Client: The site on my target, the flagellar protein FliJ from Nitrosomonadaceae, features a tryptophan on a helical face of small, greasy and charged side chains. The binder is a nanobody, numbered sequentially along its chain.

Target: MNPTVQSPKTIADHEALARRYENEAKIMLAKIQEQKILLEKYDEESNRYGQEAEKGIFNTHRLRGDDENYFFAKRAKDNKLKSQALIRSYEKLAEEIMSRAALHWKVVTESK

Starting design: QVQLVESGGGLVRPGGSLRLSCAASGSISSINAMGWYRQAPGKQRELVARILSGGLTNYADSVKGRFTISRDNAKNAVYLQMNSLKPEDTAVYYCNADDENDPDVEYWGQGTQVTVSS

The two are predicted to dock like this:
């Protein structure tokens, strides 16, 4: 084999960094998908408990169950907001990571 | 072996649009990323756009906002929608794909000419 003596910032080093950054970005994408599934769950819970709270108020004028349904609806809404914030954060990170990968790919491509 | 076939190049006026297509065939089960490079006469080849199997993308700064890369994983095809074309986009455009399991393995198409001229 003909191993090439490589400095710390060789073409092979840049290719390895580009692929590492791409793999990190893929991890962020997986985290986004996980949060999107949770988002759907929280949205359904928020709607369901909100509707039950309205039924209770309408039918029986301030039953204890009405208070619990408002609490659960609010909690689901808060969890939905937290998941939305995480998605935005992961999207920003993935974009930044892919931009770093692109810089390294530029070095690899220009040396060919 | 994987073969890449480009299509969609041609002559267009400044401000016009073209859509490039590239389809992979052969031993395609392990393709990781696909993308487009371009080379104008007397210039070095440069990355235009790259898209991973998961859909994450990279663009050269010179084409951001004008070009859009997309991918059909079922067909192992990649597309480059080129809008607002400028004379400096004139080049041979090459389709590229790399292997998910072996980073030293990559595949290239034969190239398709894009000419932007009045």
């Amino acid at each position: 084999m003909n191993p090439t003596v490589q400095s710390p910032k060789t073409i092979a080093d840049h290719e390895a960094l580009a692929r590492r950054y791409e793999n990190e970005a893929k991890i962020m994408l997986a985290k986004i998908q996980e949060q999107k599934i949770l988002l759907e769950k929280y949205d359904e819970e928020s709607n369901r408990y909100g509707q039950e709270a309205e039924k209770g108020i309408f039918n029986t004028h301030r039953l204890r169950g009405d208070d619990e349904n408002y609490f659960f609806a609010k909690r689901a809404k808060d969890n939905k907001l937290k998941s939305q914030a995480l998605i935005r954060s992961y999207e920003k990170l993935a974009e930044e990571i892919m931009s770093r990968a692109a810089l390294h790919w530029k070095v690899v491509t220009e040396s060919k | 072996q994987v073969q890449l076939v480009e299509s969609g190049g041609g002559l267009v006026r400044p401000g016009g649009s073209l859509r490039l297509s590239c389809a992979a065939s052969g031993s395609i089960s392990s393709i990781n990323a696909m993308g487009w490079y371009r080379q104008a006469p007397g210039k070095q080849r440069e990355l235009v756009a790259r898209i991973l199997s998961g859909g994450l993308t990279n663009y050269a700064d010179s084409v951001k906002g004008r070009f859009t890369i997309s991918r059909d994983n079922a067909k192992n095809a990649v597309y480059l929608q080129m809008n607002s074309l400028k004379p400096e986009d004139t080049a041979v455009y090459y389709c590229n794909a790399d292997d998910e399991n072996d980073p030293d393995v990559e595949y290239w198409g034969q190239g398709t000419q894009v000419t932007v001229s009045s």

Consultant: Every structure and outcome here is a model's prediction, not a laboratory measurement. The reference is the best design so far, initially your starting one.

Client: Binder Asp98, in CDR3, forms a salt bridge with target Arg19. How does D98L change predicted affinity?

Consultant: It falls, and the model finds no reliable pose. Leucine has no charge to offer the arginine, which probably explains the loss.

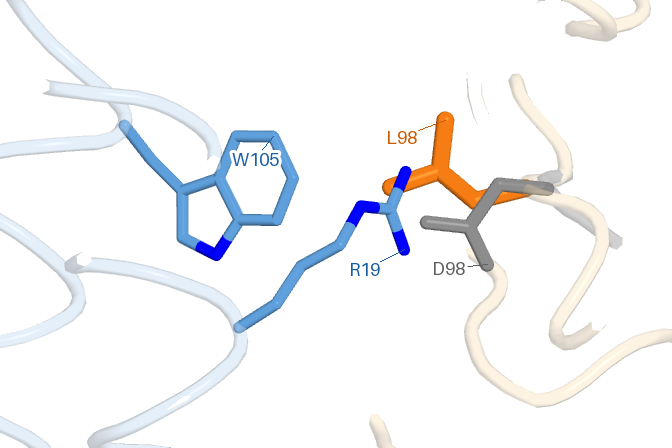
D98L near target Arg19 and Trp105, overlaid on the reference pose, with the old side chain gray, the new one orange and target residues blue. The close-ups each come from a single predicted structure, whose polar contacts are dashed; the text counts only contacts that most of the models share.

Client: Does D98Y, replacing that same bridging aspartate, leave predicted binding better or worse?

Consultant: Worse, with no dependable placement. An aromatic ring can stack against arginine, but apparently that does not replace the charge pair.

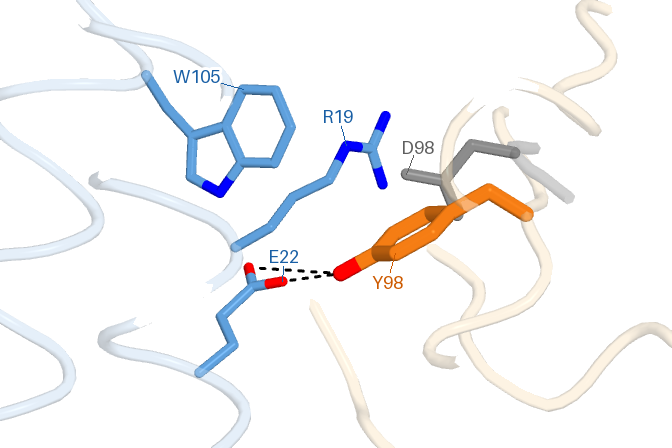
D98Y with target Arg19, Glu22 and Trp105.

Client: Binder Asn32, in CDR1, hydrogen-bonds to target Lys26. Is modelled binding diminished with N32Y?

Consultant: Yes, and the pose is uncertain. Tyrosine may be too long to accept a hydrogen bond where the small amide does.

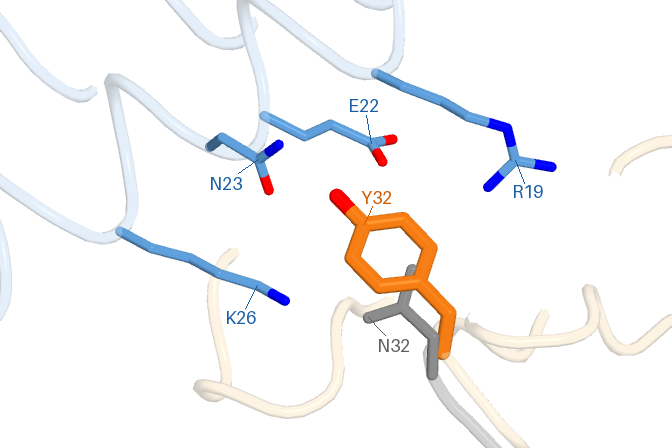
N32Y overlaid on the reference pose, with target Arg19, Glu22, Asn23 and Lys26.

Client: Binder Asn58, in CDR2, rests against target Met98 and Ala102. How does N58Y affect the computed favourability of binding?

Consultant: It is essentially unaffected, so the reference stays. Tyrosine touches the same residues; the ring seems to be tolerated without finding new partners.

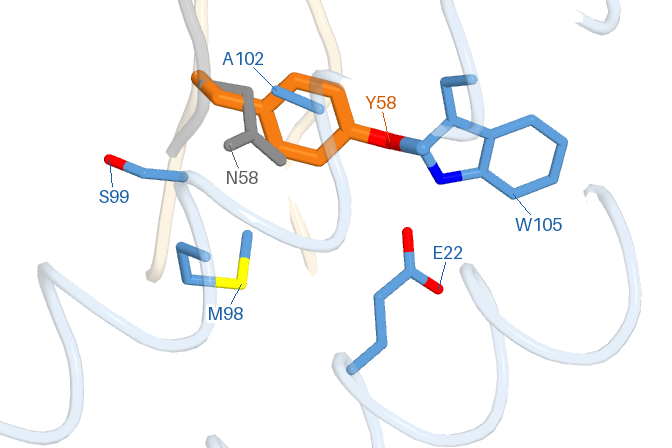
N58Y with target Glu22, Met98, Ser99, Ala102 and Trp105.

Client: Binder Leu56, also in CDR2, lies against target Ala25 and Met98. What happens to predicted affinity with L56F?

Consultant: It drops, and no convincing pose emerges. Phenylalanine is still hydrophobic, so its broad, rigid shape may be the problem.

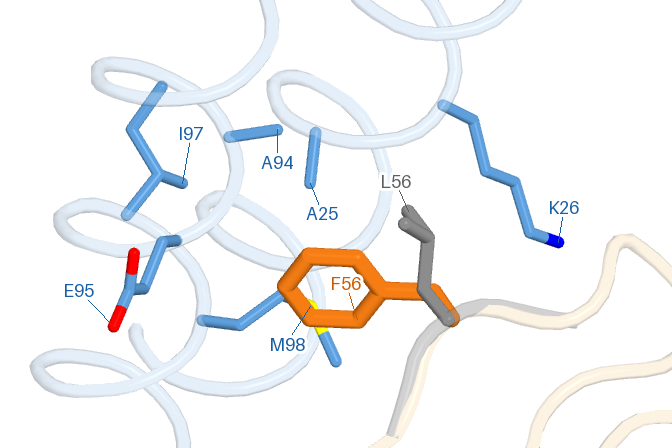
L56F overlaid on the reference pose, with target Ala25, Lys26, Ala94, Glu95, Ile97 and Met98.

Client: Binder Leu52, in CDR2, nestles among target Glu22, Lys26 and Met98. Is L52Q expected to bind better or worse?

Consultant: Worse, with no settled pose. Leucine plausibly covers the methionine and the carbon stems of the charged residues, a surface less suited to a polar amide.

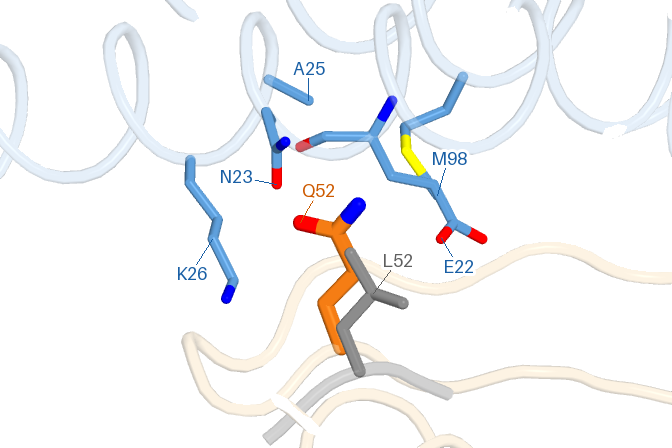
L52Q with target Glu22, Asn23, Ala25, Lys26 and Met98.

Client: Back at binder Asp98 and its bridge to target Arg19, does D98I diminish predicted binding?

Consultant: It does, and the model cannot place the binder reliably. Isoleucine branches differently from leucine, but the missing charge is the likely common cause.

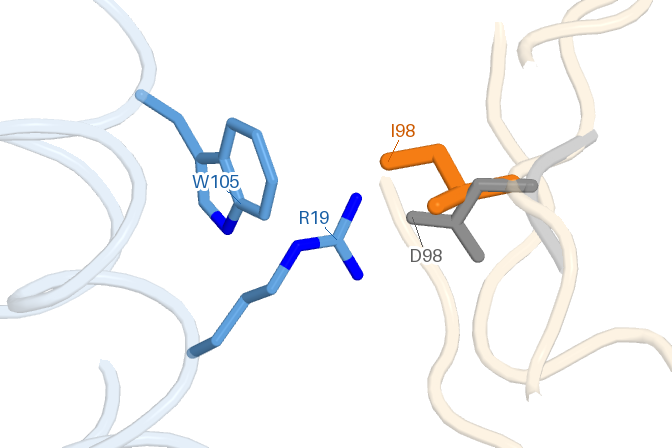
D98I overlaid on the reference pose, with target Arg19 and Trp105.

Client: Binder Arg50, in CDR2, pairs with target Glu22 and leans on Trp105, but sits near the positive Arg19. What does R50V do to computed favourability?

Consultant: It goes down, leaving no trustworthy pose. Valine removes the possible repulsion, but losing the salt bridge and the reach to the tryptophan presumably costs more.

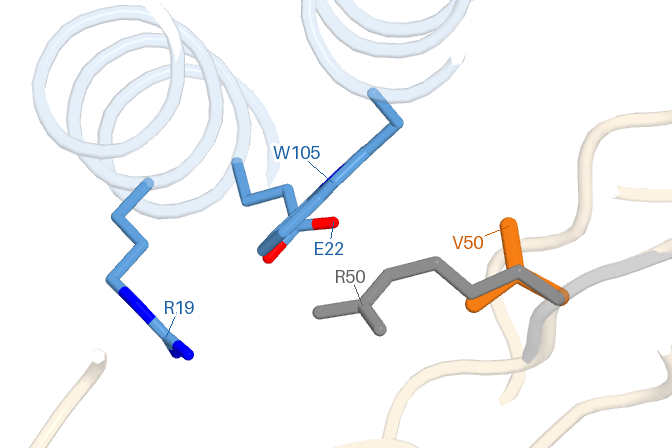
R50V with target Arg19, Glu22 and Trp105.

Client: Binder Asn58 still meets target Met98 and Ala102. How does predicted affinity respond to N58I?

Consultant: It rises sharply, and this design becomes the reference. Isoleucine keeps both contacts and adds target Ala101 and Trp105. A compact, branched hydrocarbon seems to fit this nonpolar patch better than an amide or an aromatic ring.

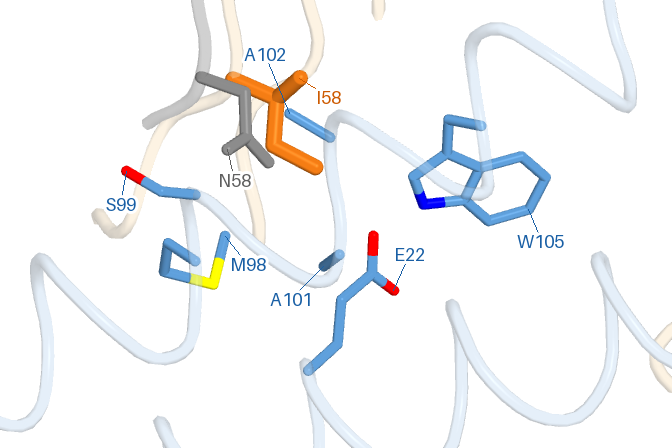
N58I with target Glu22, Met98, Ser99, Ala101, Ala102 and Trp105.

Client: With N58I carried forward, binder Asp98 still pairs with target Arg19. Is D98T predicted to be better or worse?

Consultant: Far worse, with no reliable pose. Threonine is polar but neutral, which suggests that a hydroxyl cannot stand in for the carboxylate.

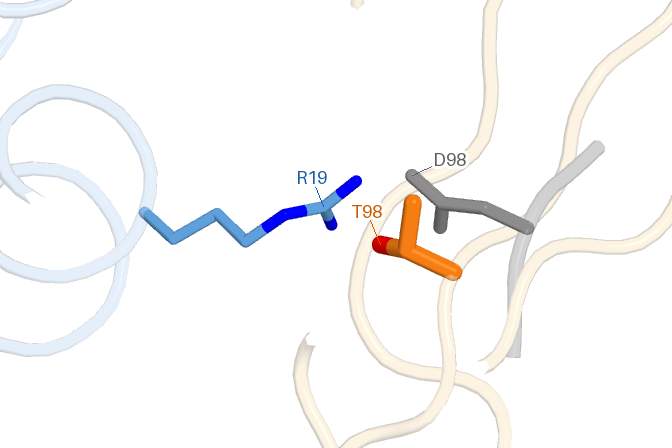
D98T with target Arg19.

Client: Binder Leu56 now contacts target Ala25, Leu29 and Met98. Is modelled binding diminished by L56I?

Consultant: Yes, greatly, and the placement is uncertain. The two side chains are isomers, so moving the branch next to the backbone may spoil the fit or disturb the loop.

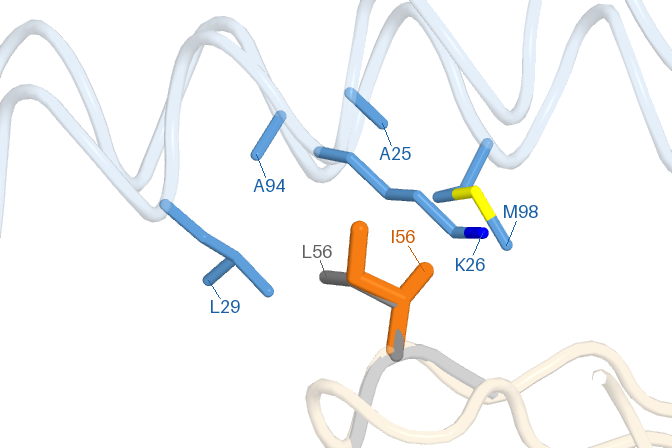
L56I overlaid on the reference pose, with target Ala25, Lys26, Leu29, Ala94 and Met98.

Client: Binder Ser53, in CDR2, only grazes target Lys26. How does S53G affect computed favourability?

Consultant: It barely moves, and the reference keeps serine. Glycine makes no lasting target contact, so that light touch probably contributes little.

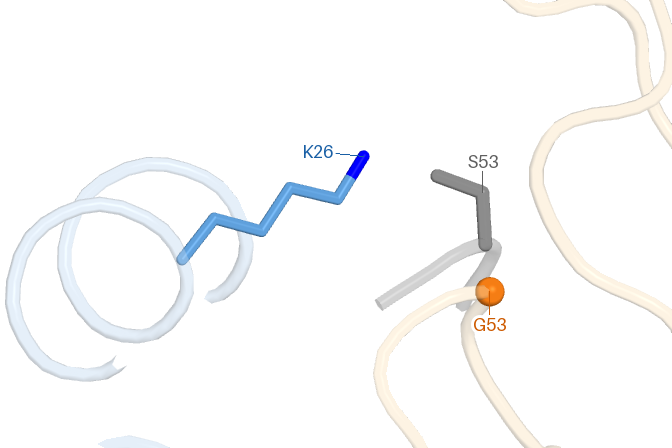
S53G with target Lys26.

Client: What change in predicted affinity comes with L56G, at the binder leucine touching target Ala25, Leu29 and Met98?

Consultant: It falls. Glycine only brushes Leu29 and Met98 and loses Ala25, presumably leaving that hydrophobic surface poorly covered.

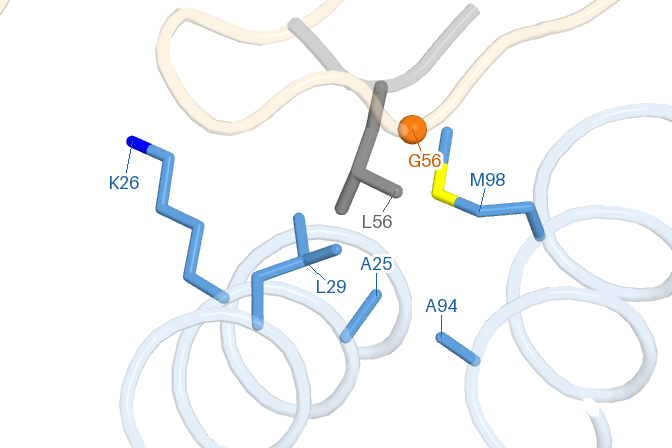
L56G with target Ala25, Lys26, Leu29, Ala94 and Met98.

Client: Does D98E, at the binder's salt bridge to target Arg19, make expected binding better or worse?

Consultant: Better, and it joins N58I in the reference. Glutamate keeps the bridge, and binder Glu106 no longer sits close to the similarly charged target Glu15. The extra methylene may allow a more comfortable pairing and ease that repulsion, though the two effects cannot be separated.

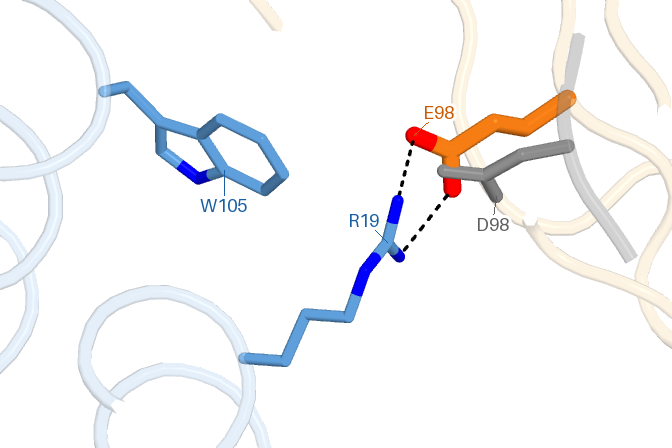
D98E with target Arg19 and Trp105.

Client: Binder Leu52 still sits against target Glu22, Lys26 and Met98. Does L52P diminish predicted binding?

Consultant: Yes, severely. Proline keeps only Glu22. Binder Ile58 picks up target Trp105, a contact that comes and goes between designs, but target Lys26 loses its hydrogen bond from binder Asn32 and its contact with binder Leu56. Proline's short, constrained ring probably both removes packing and shifts the loop.

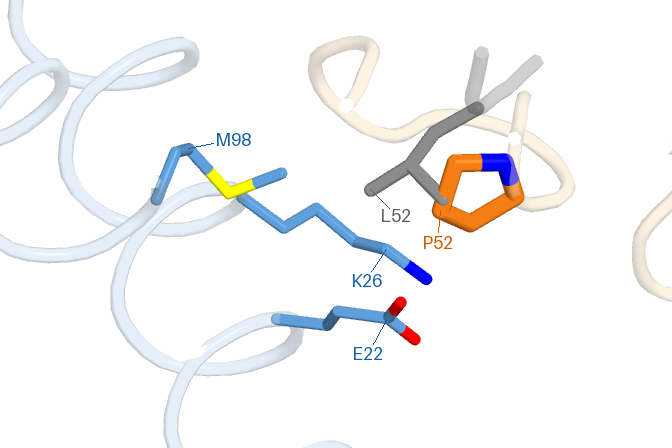
L52P with target Glu22, Lys26 and Met98.

Client: In this reference, binder Leu56 touches target Ala25, Lys26, Leu29 and Met98. How does computed favourability fare with L56M?

Consultant: It goes down steeply. Methionine keeps those contacts except Leu29. Its flexible, unbranched chain may fit less snugly, but the contacts do not explain why the penalty exceeds glycine's.

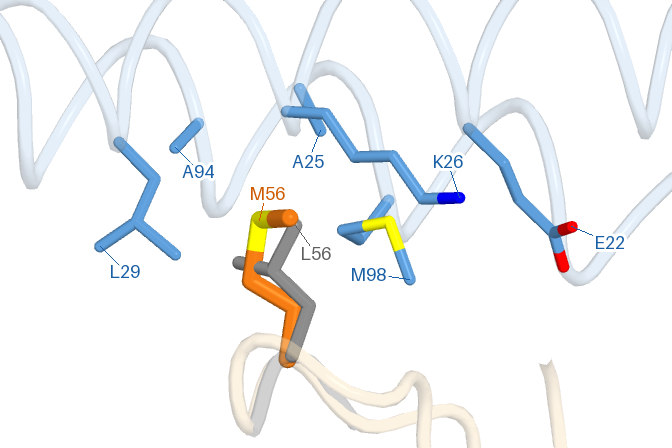
L56M with target Glu22, Ala25, Lys26, Leu29, Ala94 and Met98.

Client: Which design is best overall?

Consultant: N58I/D98E, which is predicted to bind far better than the start, with a moderately confident interface.

Final design: QVQLVESGGGLVRPGGSLRLSCAASGSISSINAMGWYRQAPGKQRELVARILSGGLTIYADSVKGRFTISRDNAKNAVYLQMNSLKPEDTAVYYCNAEDENDPDVEYWGQGTQVTVSS

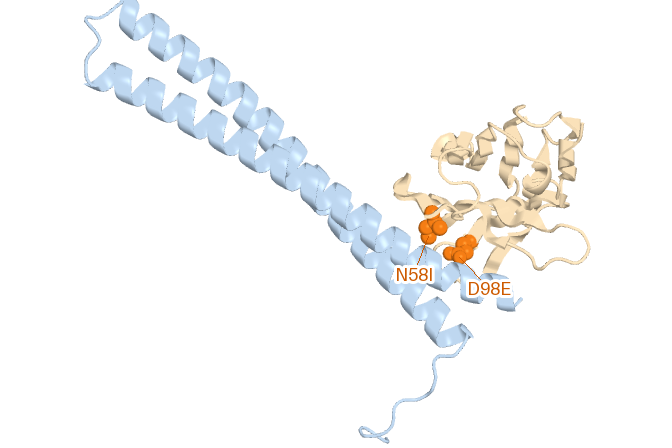
The whole final complex, with the target pale blue, the binder pale orange and the side chains that differ from the start as orange spheres.

Client: So what does this target want from a binder?

Consultant: The predictions favor a closely fitted hydrophobic patch around target Met98, supported by polar pairs. Binder position 58 does best with isoleucine, against target Met98, Ala101 and Ala102. Positions 52 and 56 prefer leucine to every substitute tried, and together cover target Glu22, Ala25, Lys26, Leu29 and Met98.

Binder position 98 needs an acid facing target Arg19, preferably glutamate. Binder Arg50 is worth keeping for target Glu22 and Trp105, as is binder Asn32 for target Lys26, while position 53 tolerates glycine. Binder Glu106 also pairs with target Lys112, and the binder's framework residues Tyr37, Gln44 and Leu47 meet target Trp105, Thr109 and Glu110, but no edit tests their importance.

The predictions argue against neutral replacements at either tested salt bridge, tyrosine at binder position 32, glutamine or proline at 52, and treating hydrophobic side chains as interchangeable at 56.